An arginine stood on one strand of the target, within reach of a glutamate and a tyrosine, so that a binder met both charges and an aromatic ring in one small patch. The target was a phage gp6-like head-tail connector protein from Notoacmeibacter, or possibly one domain of it.

Target sequence: MALFRTAGPEPEPISLADAKAHLRVDHDTEDELIAALIVMAREVTERRCSLVLGRQNWRLTCDAVCTAEPTLLPLHPVRAIDAVTVYDEFGVARALDVESYRLCGNRRPASVAFRTLPTAVDMENGVEIDIAAGFDADDIPAPLRQAMMLLIGQGYETRGGFSASEQPVAVPQGYEVLVQPFRLVRI

Starting design, a helical minibinder of 68 residues: SYPLPEEGYEWIIKQLRKILKKMGLSDEEVERYVEEFKGIVAEERPKTYDELREIREEFIRAVREALQ

Structure prediction before any mutation:
Amino acid sequence: MALFRTAGPEPEPISLADAKAHLRVDHDTEDELIAALIVMAREVTERRCSLVLGRQNWRLTCDAVCTAEPTLLPLHPVRAIDAVTVYDEFGVARALDVESYRLCGNRRPASVAFRTLPTAVDMENGVEIDIAAGFDADDIPAPLRQAMMLLIGQGYETRGGFSASEQPVAVPQGYEVLVQPFRLVRI
Amino acid sequence: SYPLPEEGYEWIIKQLRKILKKMGLSDEEVERYVEEFKGIVAEERPKTYDELREIREEFIRAVREALQ
């Protein structure tokens, strides 16, 4: 089972203009750097809160699904299921009828319930679930916007202190206070 | 349109192994075909999962024809 983003938000919830205003930058020579910081800040905050910020497309890949139990979607919020594709023993794809499954999106995590499924042979090579997820930009809580701005500021002040493959050294002071109310509580 | 994540690539390879085994190939033959597929992917450099899936579908078709 694997879950991955297939389309990020366009536009980003934090615009380049708003990020530059926060940083008090009045030139264009660092636009690519600042754009990368915006993406980093969104993704860090998404991981910290287990949320999807901005409208995005995701894909869940499964070896199997069944009618007995719903398939959990570890994304929040889930807006829609765009398609369910199954692969037979020869690798031939088949889109399931939209009437054969239902999004149960009124809880966290959301899930997909299957009313009918083809035989196990028709799904032998797995299942792909295409997911529309994420808050509209206007629905993102102000504390999370501010949290992302703090990360952008920190990244800008330390220019080149992070790489895409490295974890941040530390989050900015006040970041945890802003994100803590939105973090998923686990037992 | 989003860059292909490693998890999507690994899923495609997992599916390819299963399909090749279903064709009756030995474990050694399967791994040789998987390495050939990886070489094709490295040369073509697909940017999306759907592009990668199309390469796999064409590859499977070619292998099936070669075995007939």

All structures here were computed, and every effect on binding reflects a prediction model's rating of the interface rather than a measurement.

At the start, the binder's opening loop laid Y2 along target R5, T6 and A7. Its first helix ran past target T61 to D63, E124 to G126 and E89 to G91. Its third helix brought Y49, D50 and R53 to the patch formed by that arginine, R59, with target E128 and Y87. Each variant made swaps in the binder and was compared with the baseline, the best design up to that point.

The first variant swapped P to S at position 5 and I to T at position 60. The proline had rested on target F4, while the isoleucine had only grazed target F90. Predicted binding was much stronger, and this became the baseline. S5 scarcely reached F4 and T60 had no lasting contact, but binder Q15 now met target Y87, and binder R56 hydrogen-bonded to the backbone of target G91. The binder may have settled more favorably, though neither swap could be credited alone.

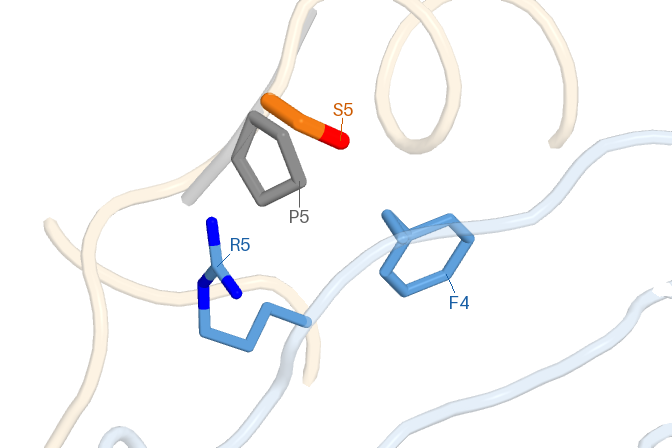
P to S at position 5, with the old side chain gray, the new one orange, and target F4 and R5 blue. Dashes in these pictures mark polar contacts in a single prediction; the text counts only contacts that most of the models share.

Y to L at position 49 came with D to Q at position 50. The tyrosine had lain against target F4, R59 and E128, hydrogen-bonding to E128, and the aspartate had formed a salt bridge with R59. The variant ranked lower. L49 kept only F4, and Q50 held no partner. Leucine lacks a hydroxyl and glutamine lacks a charge, so either missing polar interaction could have contributed.

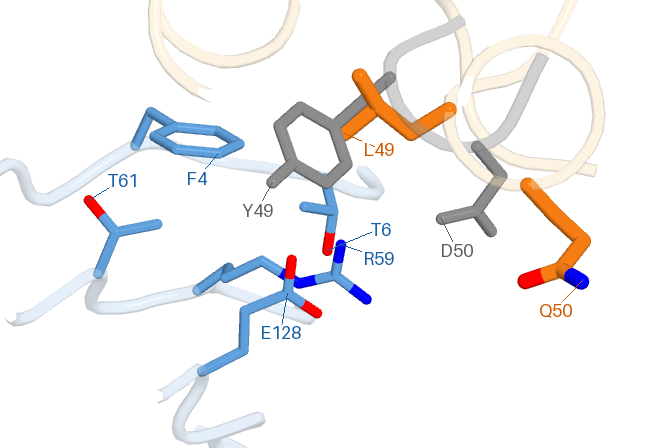
Y to L at position 49 and D to Q at position 50, with target F4, R59 and E128.

In the first helix, I to V at position 19 shortened a side chain that touched target F90, G91 and N125. The result was a large predicted loss. Valine reached only N125, and binder Q15 left target Y87. Isoleucine's extra carbon probably helped it span the two target loops.

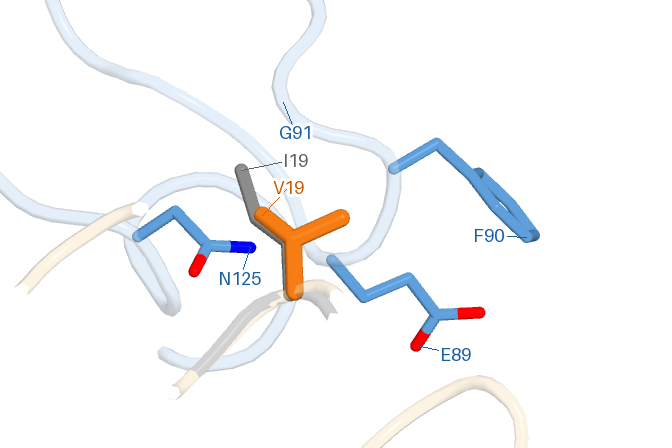
I to V at position 19, with target E89, F90, G91 and N125.

T to L at position 60 changed a residue with no stable hold on the target. This variant was predicted to bind much more weakly. Leucine found no partner either, while binder Q15 lost target Y87 and binder R56 lost target G91. Both contacts had appeared when isoleucine left this position, suggesting that a bulky hydrophobic residue here indirectly disturbed the fit.

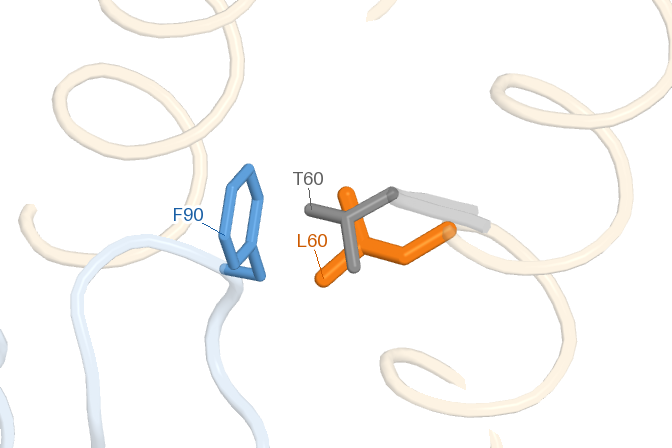
T to L at position 60, with target F90.

The next variant combined G to P at position 8 with E to D at position 57. The glycine had brushed target F4, and the glutamate had just reached target Y87 and A93. Predicted binding was weaker. P8 sat against F4, D57 made no regular contact, and binder Q15, K22 and R56 lost contacts with target Y87, E124 and G91, respectively. Proline may have strained the helix, or aspartate may have been too short.

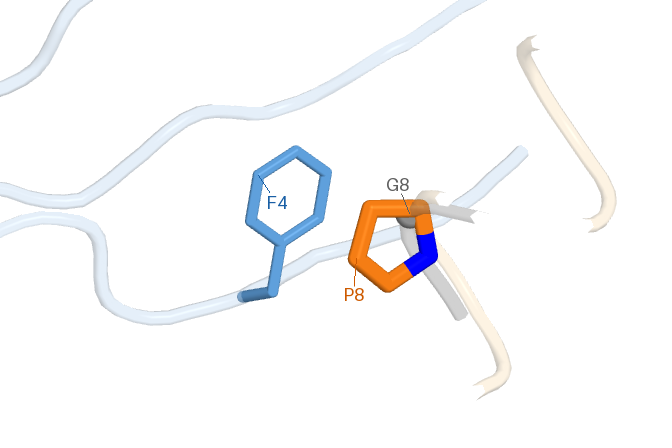
G to P at position 8, with target F4.

R to Y at position 64 replaced an arginine that leaned on target F90. The variant ranked about level with the baseline and was not kept. Y64 did not maintain the contact, while binder E7 gained one with target F4. The arginine's packing apparently contributed little.

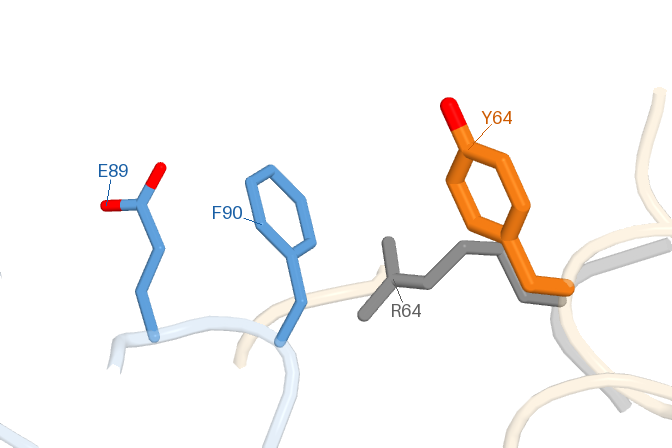
R to Y at position 64, with target E89 and F90.

E to M at position 57 revisited the glutamate at the fringe of target Y87 and A93. The swap was expected to enhance affinity and was carried forward. Methionine nestled against target Y87, G91 and N125, probably because a flexible, uncharged chain suited the ring and neighboring loops. The pose also shifted: binder W11 reached target M1 and A2, and binder K14 lost its salt bridge to target D63.

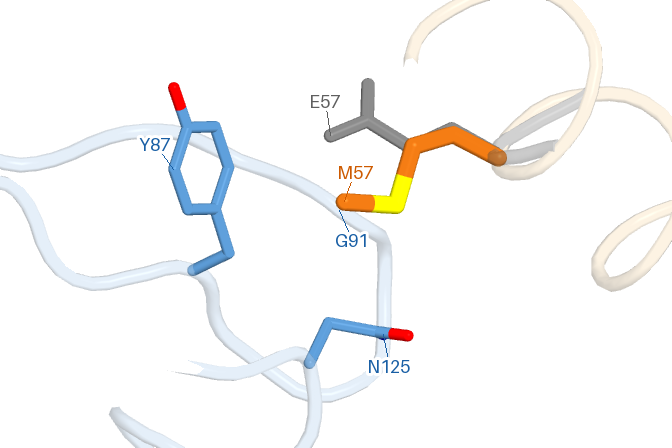
E to M at position 57, with target Y87, G91 and N125 and the old binder laid onto the new pose.

Four swaps came together: Q to R at position 15, K to R at position 18, and R to Y at positions 61 and 64. Binder Q15 and K18 had engaged target D63, R61 had hydrogen-bonded to the backbone of target F90, and R64 had skimmed target E89 and E124. The variant ranked far lower. R15 paired with D63, both new arginines lay against target N125, Y61 had no steady partner, and Y64 met F90. Binder R56 and M57 both lost N125, so the arginines may have displaced them, although no single cause was isolated.

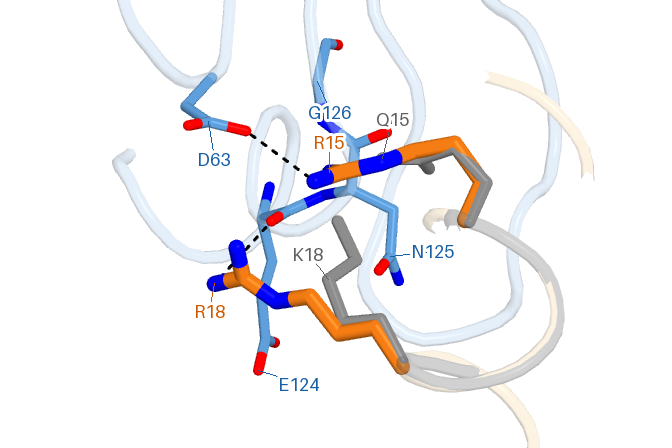
Q to R at position 15 and K to R at position 18, with target D63, E124 and N125 and the old binder laid onto the new pose.

K to R at position 14 altered a lysine that by then had no consistent target contact. Predicted binding was essentially unchanged, and the baseline stood. The arginine hydrogen-bonded to the backbone of target M1, but a bond to a potentially mobile chain end may have been worth little.

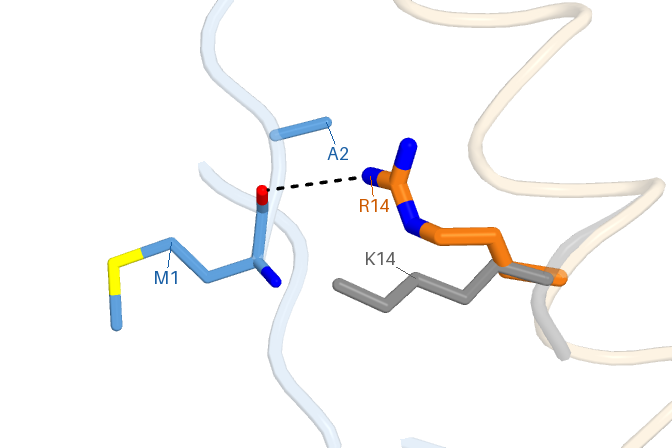
K to R at position 14, with target M1 and A2.

Another variant joined K to R at position 18, I to D at position 19, R to A at position 53 and R to P at position 61. On the target, the lysine had paired with D63, the isoleucine had touched E124 and N125, the first arginine had held Y87 and E128, and the second had bonded to the F90 backbone. The predicted loss was large. The binder could not be placed reliably, leaving its contacts unknown. A charge at a packing position, a deleted salt bridge and a proline within a helix were all plausible causes.

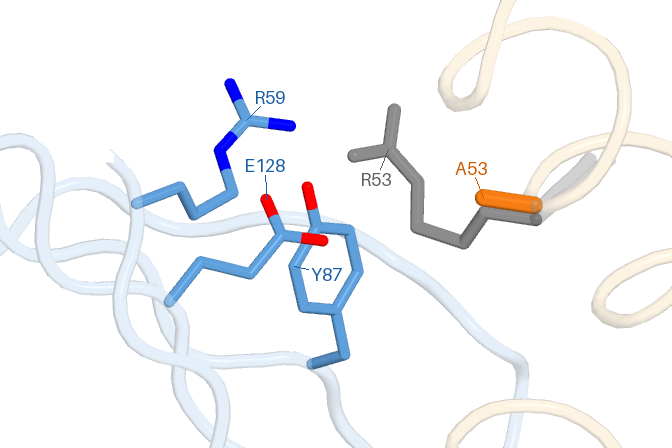
R to A at position 53, with target R59, Y87 and E128 and the variant laid onto the earlier pose.

K to R at position 14 returned alongside V to I at position 30, E to D at position 54 and R to E at position 61. Of the old residues, only R61 had a steady contact, with the backbone of target F90. This variant was predicted to bind more tightly and became the baseline. R14 formed a salt bridge with target D63, while the other three had no lasting partners. Binder Y2 and Q15 gained hydrogen bonds to the backbones of target T6 and N125. The benefit may have come from this overall adjustment and could not be assigned to one swap.

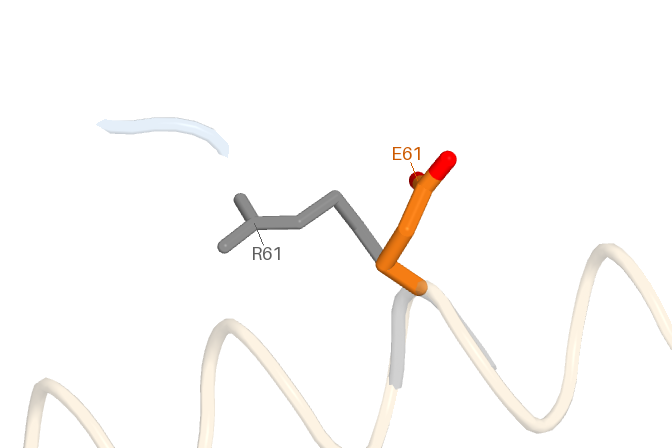
R to E at position 61, with the old binder laid onto the new pose and no target residue near enough to draw.

D to Q at position 50, now alone, replaced the aspartate paired with target R59. It was expected to reduce affinity sharply. Glutamine made no stable contact, and binder Y2 lost its backbone bond to target T6. The negative charge probably mattered, perhaps also by easing repulsion between target R59 and nearby binder R53.

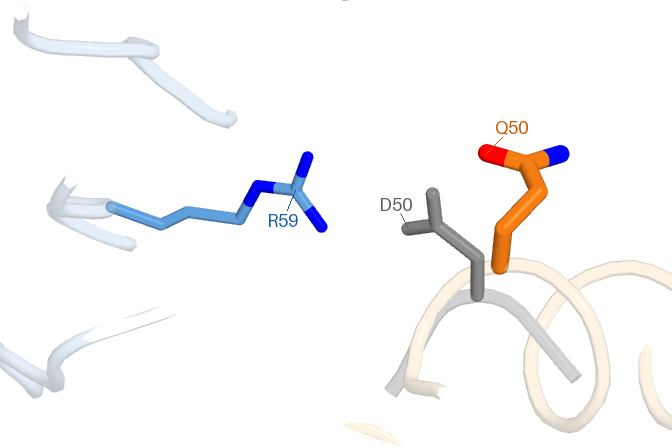
D to Q at position 50, with target R59.

The following variant carried Y to R at position 2, E to K at position 7, Y to F at position 49 and R to M at position 56. Binder Y2 had covered target R5 through G8, E7 had grazed target A2 and F4, Y49 had engaged target F4, R59 and E128, and R56 had bonded to target G91. Predicted binding was far weaker, and no dependable pose emerged. Lost hydrogen bonds, or a positive charge beside target R5, might have been responsible.

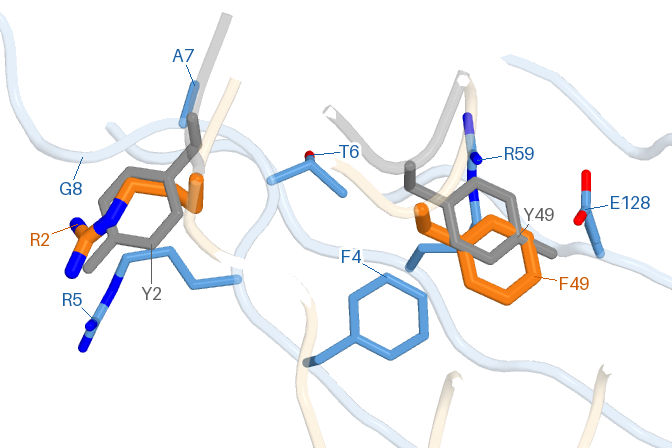
Y to R at position 2 and Y to F at position 49, with target F4 through G8, R59 and E128.

Y to S at position 2 changed only the tyrosine, which lay along target R5 through G8 and hydrogen-bonded to R5 and T6. The variant ranked much lower. Serine touched T6 and bonded to the G8 backbone, but the backbone pairing with T6 was gone. The broad ring had probably held the binder's loop against this strand.

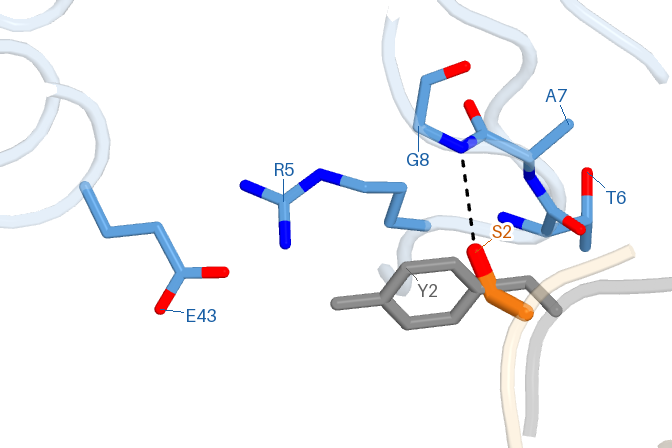
Y to S at position 2, with target R5 through G8 and E43.

R to F at position 53 exchanged an arginine that sat near target R59, packed and hydrogen-bonded with target Y87, and formed a salt bridge with target E128. The variant was predicted to bind far more weakly, and its placement was uncertain. Phenylalanine removed the like-charge pairing, but the arginine's polar bonds apparently outweighed that repulsion.

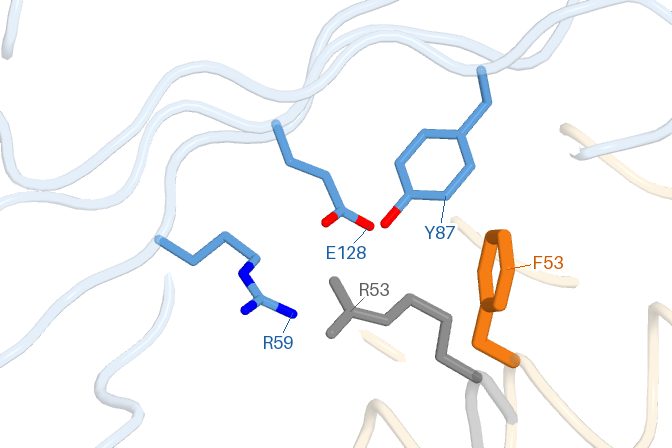
R to F at position 53, with target R59, Y87 and E128.

Y to D at position 2 was combined with I to S at position 19, K to N at position 22 and R to E at position 53. In that order, the old residues had contacted target R5 through G8, G91 and N125, E89 and E124, and Y87 and E128. A large predicted loss followed, with no trustworthy pose to inspect. Several anchors had changed at once, and the new glutamate may have repelled target E128.

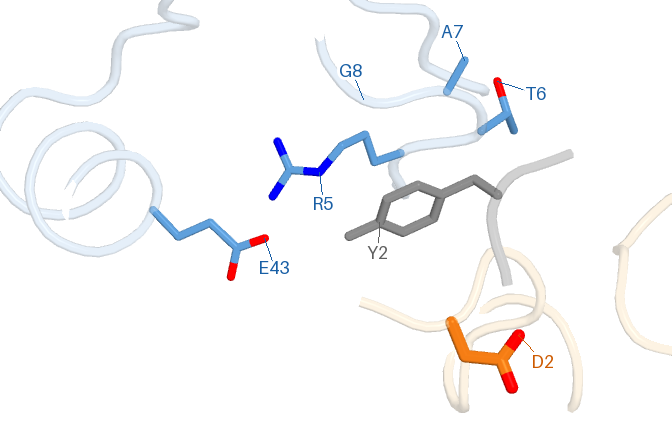
Y to D at position 2, with target R5 through G8 and E43 and the variant laid onto the earlier pose.

A related variant used Y to Q at position 2, K to M at position 22, R to M at position 53 and R to K at position 56. The tyrosine had lined target R5 through G8, the lysine had paired with target E124, and the arginines had held target Y87, E128 and G91. It ranked far lower and could not be positioned with confidence. The earlier single swaps made the loss of binder Y2 and R53 a likely explanation.

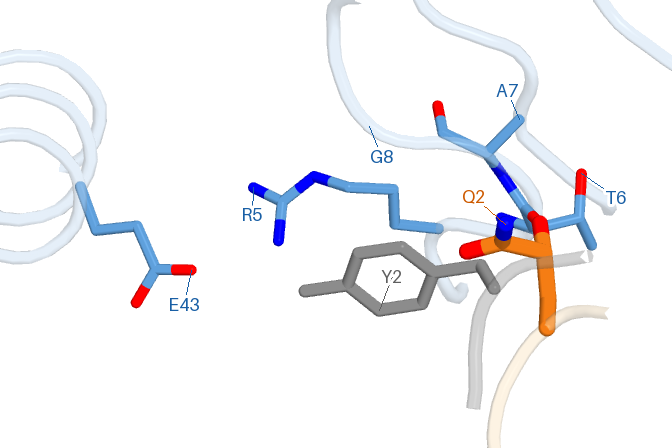
Y to Q at position 2, with target R5 through G8 and E43.

R to K at position 14 restored the original residue where arginine had been paired with target D63. Expected affinity stayed about the same, and the baseline was retained. Lysine formed the same salt bridge, suggesting that either positive side chain served.

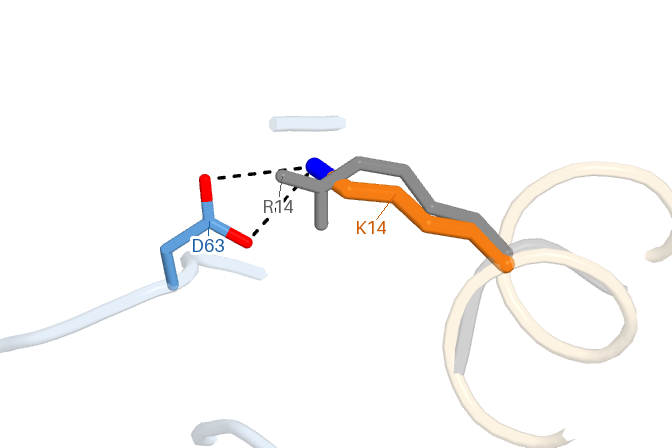
R to K at position 14, with target D63.

The best design overall carried S5, R14, I30, D54, M57, T60 and E61. It had a confidently modelled interface and was predicted to bind much more tightly than the start.

Final sequence: SYPLSEEGYEWIIRQLRKILKKMGLSDEEIERYVEEFKGIVAEERPKTYDELRDIRMEFTEAVREALQ

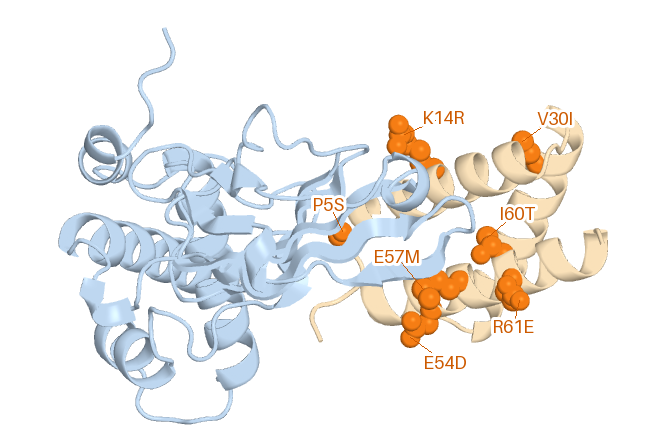
The final complex, with the target pale blue, the binder pale orange, and side chains that differ from the start as orange spheres.

The predictions favored a binder with a tyrosine at position 2 along target R5 through G8, an isoleucine at 19 reaching target G91 and N125, an aspartate at 50 facing target R59, and an arginine at 53 engaging target Y87 and E128. A single swap at each of these brought a large predicted loss. They also favored methionine over an acidic residue at 57, beside target Y87. Binder W11 and Y49 supplied aromatic packing, and K18, K22 and R56 added polar contacts, though none was tested alone. Position 14 accepted lysine or arginine, and position 64 tolerated tyrosine.

The predictions argued against shrinking binder positions 2 or 19, removing the charges at 50 or 53, and replacing threonine with leucine at 60, even though that position had no steady contact with the target.